The target was a beta/gamma crystallin domain-containing protein from Streptomyces.

Target sequence: MARRLTRPAEDRRAFVIDHVECRGGENFLKIWSHSDGRDSVDCYANRGRTDFGGWWVDRISTGNNDLIYYDENGDSVKIERWHDITFPNRPPKVTAIEIL

Starting nanobody (VHH), numbered sequentially along the chain: EVQLVESGGGLVEAGGSLRLSCVASGLDFDDYNMAWFRQVPGQEREFVSHISWSGSIIYYADSVKGRFTISRDNAKNAMYLQMNELKPDDTAVYYCAAKEIIDYRALGRRGDYFWGQGTQVTVSS

Predicted complex (target, then binder):
Amino acid sequence: MARRLTRPAEDRRAFVIDHVECRGGENFLKIWSHSDGRDSVDCYANRGRTDFGGWWVDRISTGNNDLIYYDENGDSVKIERWHDITFPNRPPKVTAIEIL
Amino acid sequence: EVQLVESGGGLVEAGGSLRLSCVASGLDFDDYNMAWFRQVPGQEREFVSHISWSGSIIYYADSVKGRFTISRDNAKNAMYLQMNELKPDDTAVYYCAAKEIIDYRALGRRGDYFWGQGTQVTVSS
Repeated sequence: MARRLTRPAEDRRAFVIDHVECRGGENFLKIWSHSDGRDSVDCYANRGRTDFGGWWVDRISTGNNDLIYYDENGDSVKIERWHDITFPNRPPKVTAIEIL
Repeated sequence: EVQLVESGGGLVEAGGSLRLSCVASGLDFDDYNMAWFRQVPGQEREFVSHISWSGSIIYYADSVKGRFTISRDNAKNAMYLQMNELKPDDTAVYYCAAKEIIDYRALGRRGDYFWGQGTQVTVSS
């Protein structure tokens, strides 16, 4: 997954999010997405951020995490913990995610 | 009432540098993504750079990558654009813009940017 962000000269880094196995983890941030006919399910834990690669997101389960996702149109959307959201009509094309 | 006030514009020779500032009031700055746009008369506003609410995610237009650096200081309710290696093509009115992070339940009510009044940058040959 290629980064599309240019870092500032000063280091303002938050923690990098942990990409973890989904097995057995009901507390994880879980994201169902697709691109070019491929499906993916990815799980994340702990405060941090990462590029998401511009995949179309079909479903998000936040588990015990407060999420902000960033879409290709420049919008940022917050989903608080313990929510399970499905995007049936217009999946956002997500470029980055952040656990607060 | 939300107000965004830009400063730091001016006339500079090609190859020079300028630092733009945008100071915000009437909003909780920590809840806003911030951006710079620019506009040449007779053209639509052009995206320049974006910085997320925490400063952790930054984008640049291809035309300014490597020359411009966006930053923010949430304690001062301020955003900055350091512009180095300026070219005549960078001549424009530069606008500060702010967009609130929205709750997913409000996706159908997405707001537009709040805009500042703009600051003129003129780069001479």

All structures and outcomes described here were computed predictions, untested by experiment.

The first step, Y59Q in the binder's CDR2, was predicted to be damaging. The tyrosine had hydrogen-bonded to target T95, and with glutamine the binder could not be placed reliably. The shorter, more flexible side chain may have been unable to stand in for the ring. The starting design remained the incumbent, the best so far.

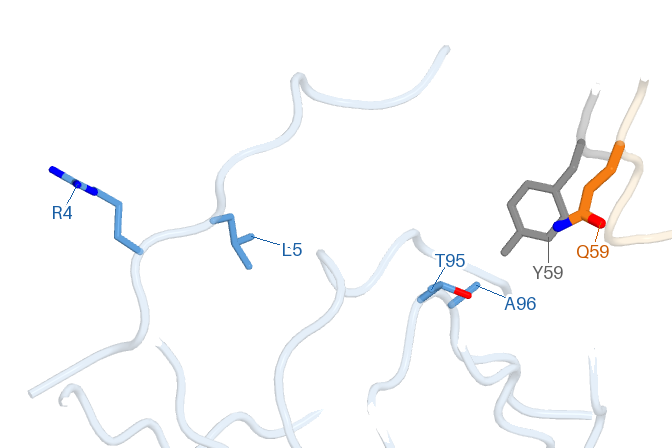
Y59Q is shown with the old side chain in gray, the new one in orange, and target R4, L5, T95 and A96 in blue. Throughout, dashed lines are the polar contacts of just the one model drawn; the description keeps to bonds found in a majority of the models.

The next mutation, S56F in CDR2, increased predicted affinity and became the incumbent. Serine had made hydrogen bonds with target R49 and E98, whereas phenylalanine, in a shifted pose, lay against target P8, R49, T50, Y70 and A96. Binder S54 lost its hydrogen bond to target E98, and binder H50 gained one to the backbone of target G74. Covering this patch with a ring apparently outweighed the polar contacts given up.

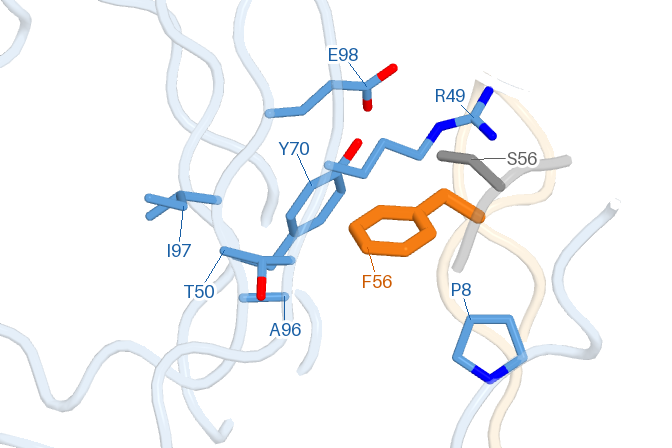
S56F is shown with target P8, R49, T50, Y70, A96 and E98.

Combining F56I and Y59R in CDR2 gave a poorer predicted binder. The mutations removed the ring on the target's R49 and Y70 patch, along with a tyrosine that now rested against target L5 and G74. No dependable pose emerged, and the two effects could not be separated.

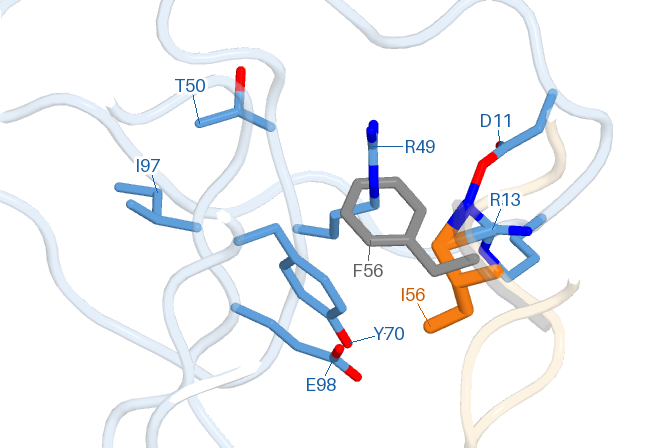
F56I appears with target R49, T50, Y70, I97 and E98.

G55R, also in CDR2, was expected to hurt. The glycine had made no lasting target contact, and the variant's placement was uncertain, so contacts did not explain the result. Glycine allows backbone shapes that other residues resist, which may have mattered in this loop.

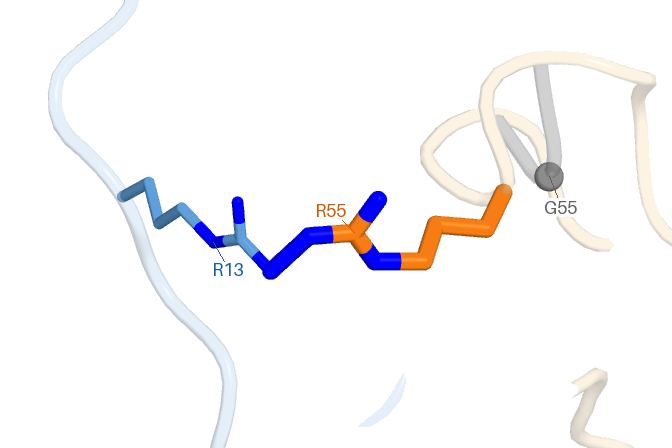
G55R is drawn with target R13.

With N33I in CDR1, predicted affinity decreased sharply. Asparagine had hydrogen-bonded to target S76, which an isoleucine side chain cannot do. The variant had no well-defined binding mode, suggesting that this part of the target strand needed a polar partner.

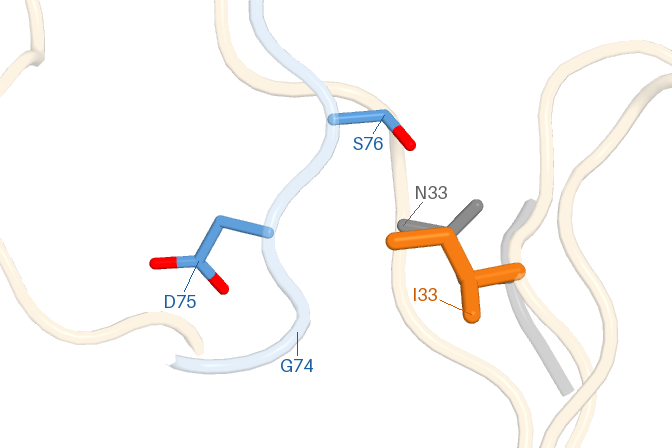
N33I is shown beside target G74, D75 and S76.

H50L in CDR2 was predicted to be advantageous and was carried forward. Histidine's hydrogen bond to the backbone of target G74 gave way to a glancing contact from leucine. However, binder N33 now bonded to that backbone, and binder I102 gained packing against target V77. The benefit may therefore have come from letting neighboring residues settle more favorably.

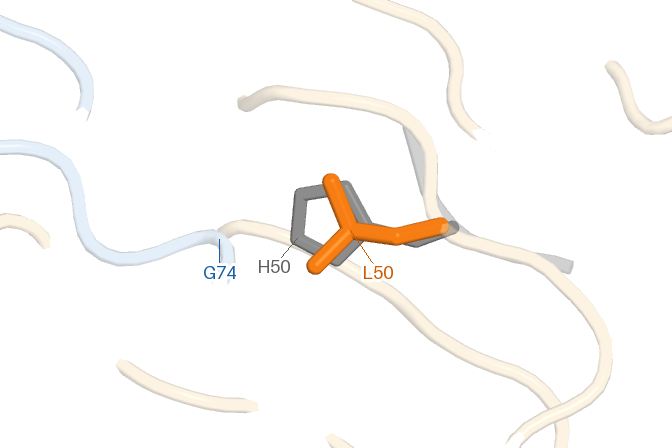
H50L appears with target G74.

F56S, which restored the original CDR2 serine, produced a much poorer predicted binder. In the incumbent, phenylalanine packed only against target R49, yet without it no reliable complex was obtained. This supported the inference that a large side chain here helped to anchor the loop.

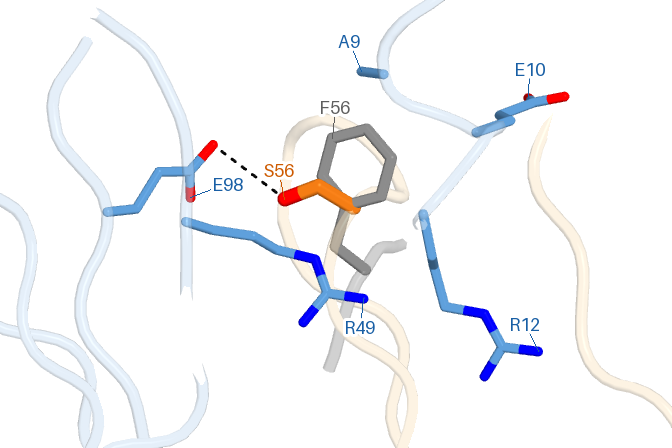
F56S is drawn with target A9, E10, R12, R49 and E98.

The following step paired S54R with I57F in CDR2, and predicted affinity decreased. Serine had only grazed target Y70 and E98, while arginine formed a salt bridge with the latter. Phenylalanine kept isoleucine's contact with target Y70 and added target R49 and A96. The pose shifted, and binder R110 gained packing against target D75 as binder I102 lost it. The added contacts did not explain the decline, though the extra bulk may have disturbed the overall fit.

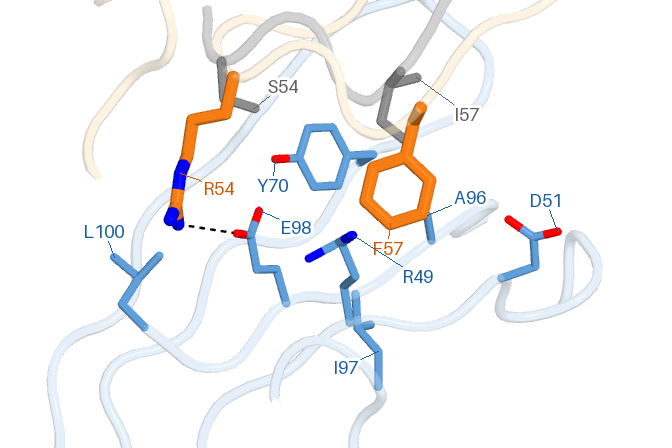
S54R and I57F are shown with target R49, Y70, A96 and E98.

In CDR3, I102P was predicted to be severely damaging. Isoleucine had packed against target D75 and V77 while its backbone hydrogen-bonded to those of target S76 and K78, as neighboring strands do in a sheet. Proline lacks an amide hydrogen and restricts the backbone, so it probably broke this pairing. The variant could not be positioned with confidence.

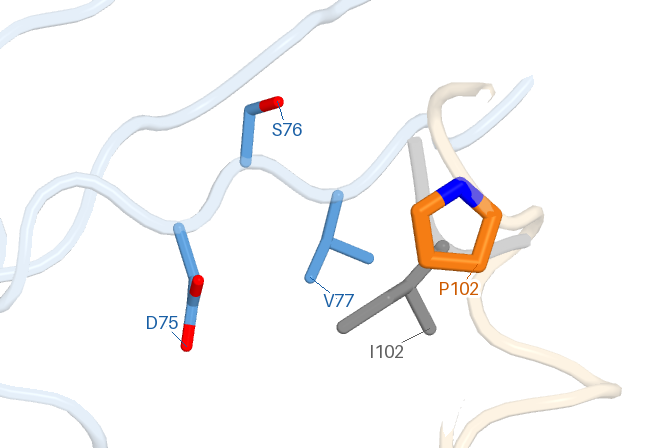
I102P appears beside target D75, S76 and V77.

Y113I, further along CDR3, was expected to hurt considerably. The tyrosine had no persistent target contact that could account for this, and the variant's pose was unresolved. One possibility was that the tyrosine supported the loop's own shape.

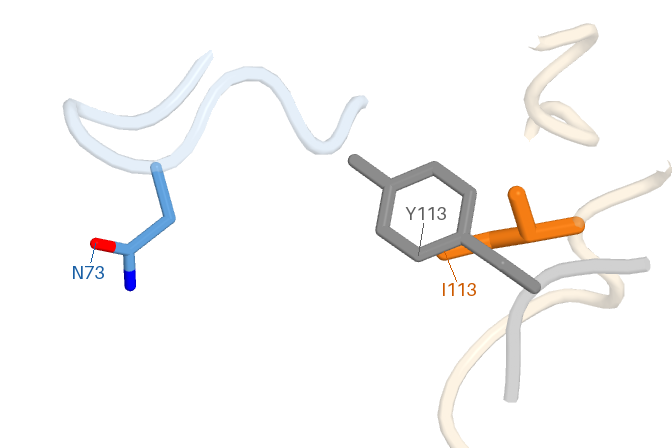
Y113I is drawn with target N73.

Together, the CDR2 mutations F56I and I57F made a far poorer predicted binder. In the incumbent, the phenylalanine met target R49 and the isoleucine met target Y70. Exchanging them preserved the loop's composition but left no trustworthy pose, suggesting that the placement of each shape mattered more than overall hydrophobicity.

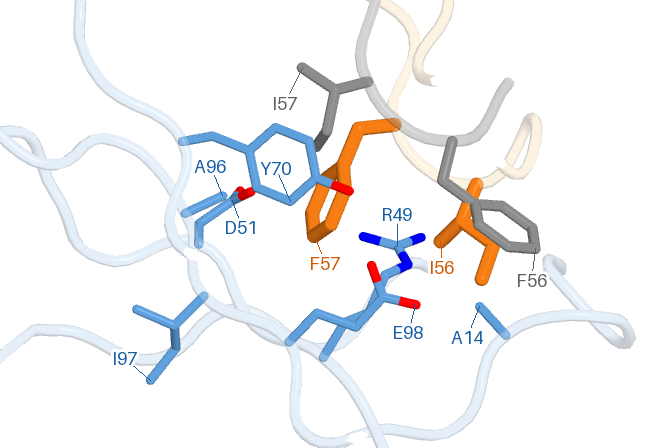
F56I and I57F are shown with target R49, D51, Y70, A96 and E98.

After I101M in CDR3, predicted affinity decreased steeply. Methionine retained isoleucine's contact with target S76 and also reached target I68, but the adjacent binder residue I102 lost its packing against target V77. The beta-branched isoleucine may have held this stretch in an extended shape better than flexible methionine did.

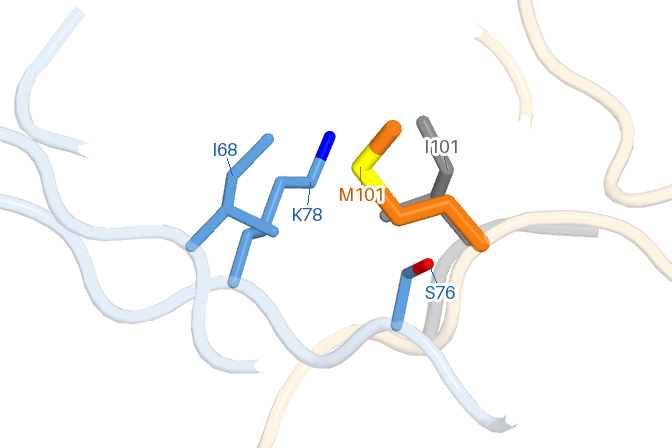
I101M appears with target I68, S76 and K78.

G55T and I57V, made jointly in CDR2, were predicted to be damaging. Threonine, like glycine, made no stable target contact, and valine still lay against target Y70 as isoleucine had. Binder S54 regained its hydrogen bond to target E98, while binder N33 lost its bond to the backbone of target G74. Either a constrained turn or the smaller hydrophobic side chain could have been responsible.

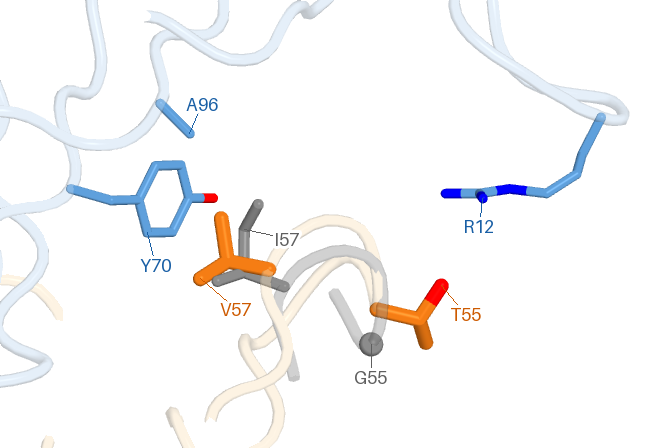
G55T and I57V are drawn with target R12, Y70 and A96.

The CDR3 pair R105Y and Y113Q was expected to hurt. Position 105 traded a salt bridge with target E80 for packing against target H83 and I85, and the new glutamine brushed target D75. In the shifted pose, binder I101 and Y104 gained packing, but hydrogen bonds from binder N33 to target G74 and from binder Y59 to target T95 disappeared, as did the contact of binder I102 with target D75. The new packing seemingly did not repay these losses.

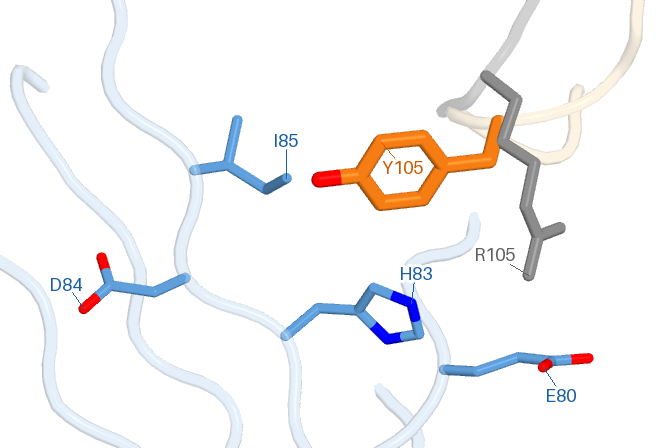
R105Y is shown with target E80, H83, D84 and I85.

Introducing I102A and Y113F into CDR3 caused a large decrease in predicted affinity. Alanine could in principle keep the backbone bonds to target S76 and K78, but it lacked the bulk that had covered target D75 and V77. Phenylalanine removed a hydroxyl from a residue with no steady target contact. The binding mode became uncertain, and neither mutation could be blamed alone.

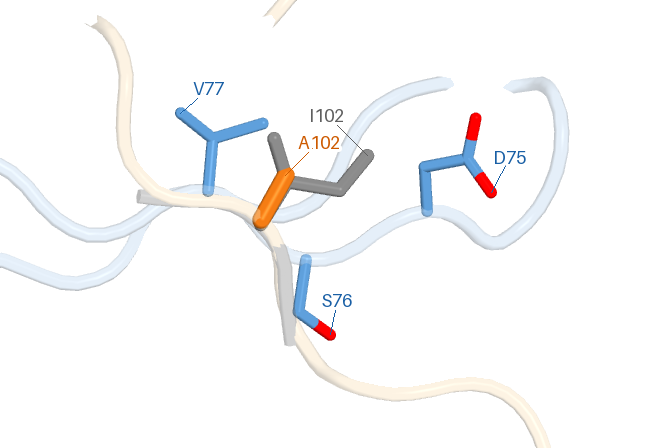
I102A appears with target D75, S76 and V77.

N33R in CDR1 with F56E in CDR2 was predicted to be highly damaging. A compact hydrogen-bonding partner for target G74 and S76 became a long, charged residue, and the ring against target R49 became a carboxylate. Although glutamate might have paired with that arginine, no credible pose emerged to support the idea.

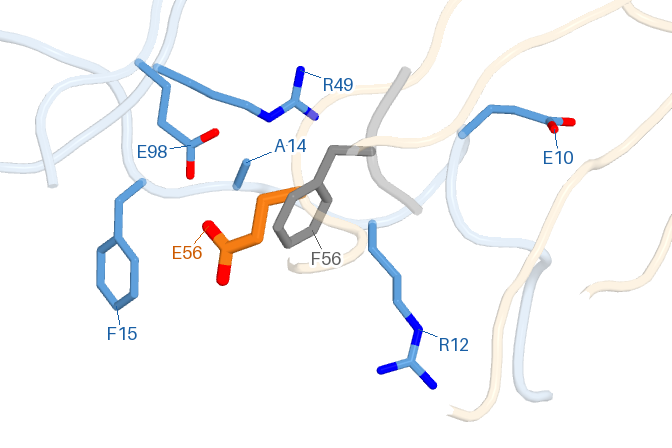
F56E is drawn with target R12, A14, F15, R49 and E98.

Y59R in CDR2 with Y104W in CDR3 gave a far better predicted binder, which became the incumbent. Arginine gave up tyrosine's packing against target G74 but kept the hydrogen bond to target T95, lay against target E72, and bonded to the backbones of target D71 and E72. Its positive charge and multiple donors plausibly suited this acidic stretch. Tryptophan retained the backbone pairing with target K78 and offered a larger ring to target I79, H83 and I85, though the hydrogen bond to that histidine was lost. Binder N33 also lost its bond to target G74. Neither mutation was isolated, and since Y59R had earlier been part of a losing pair, any benefit from it may have depended on context.

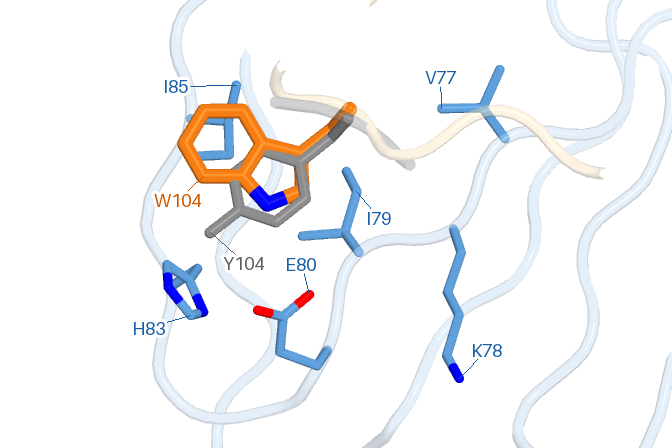
Y104W is shown with target K78, I79, H83 and I85.

F56W in CDR2 and G111N in CDR3 were together expected to help, and both were kept. Phenylalanine had by then covered target R49, Y70 and A96, and tryptophan extended this footprint to target T50, I97 and E98. Position 111 made no consistent target contact before or after, while binder R110 lost its salt bridges with target D71 and D75. The broader ring offered a plausible explanation, but an effect of the asparagine on the loop could not be excluded.

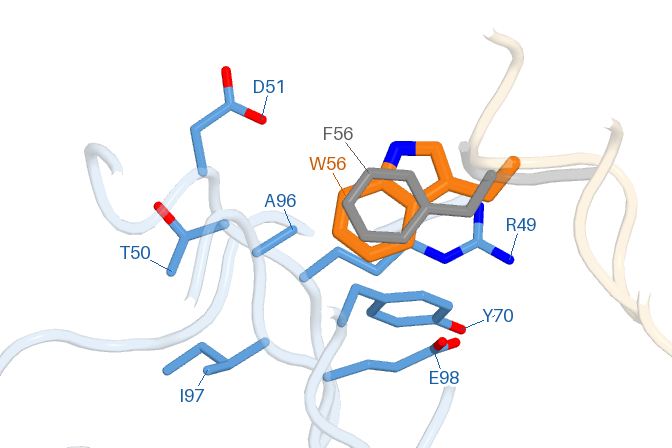
F56W appears with target R49, T50, Y70, A96, I97 and E98.

This last incumbent was the best design overall and a far better predicted binder than the start, with a confidently modelled interface. It differed from the starting nanobody by H50L, S56W, Y59R, Y104W and G111N.

Final sequence: EVQLVESGGGLVEAGGSLRLSCVASGLDFDDYNMAWFRQVPGQEREFVSLISWSGWIIRYADSVKGRFTISRDNAKNAMYLQMNELKPDDTAVYYCAAKEIIDWRALGRRNDYFWGQGTQVTVSS

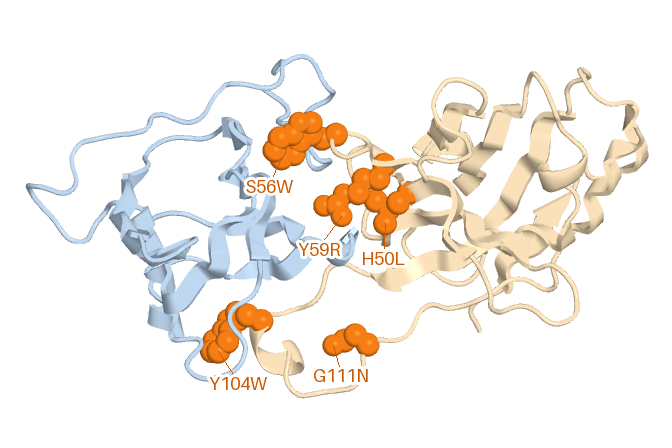
The whole final complex is shown with the target in pale blue, the binder in pale orange, and side chains that differ from the start as orange spheres.

Against this target, the predictions favored a binder that paired its backbone with an exposed strand and placed large aromatic side chains on two patches. Binder positions 102 and 104 supplied the backbone bonds to target S76 and K78, with isoleucine preferred at binder positions 101 and 102. An aromatic residue at binder position 104 covered target I79, H83 and I85, and another at position 56 covered the surface around target R49, Y70 and A96. Both were tryptophan in the best design, although each arrived with a second mutation. Nearby, binder W53, which was never varied, lay against target I68 and L100, binder I57 met target Y70, and leucine was preferred to histidine at binder position 50, beside target G74.

Around this packing, the favored design kept specific polar partners: a compact asparagine at binder position 33 for target S76, an arginine at 59 for target D71, E72 and T95, and positive residues at 99 and 105 for target D75 and E80. The predictions argued against proline in the paired strand, non-aromatic residues at binder position 56, and added bulk at 54 and 57 together. They also favored leaving binder G55 and Y113 alone, even though neither made steady contact with the target.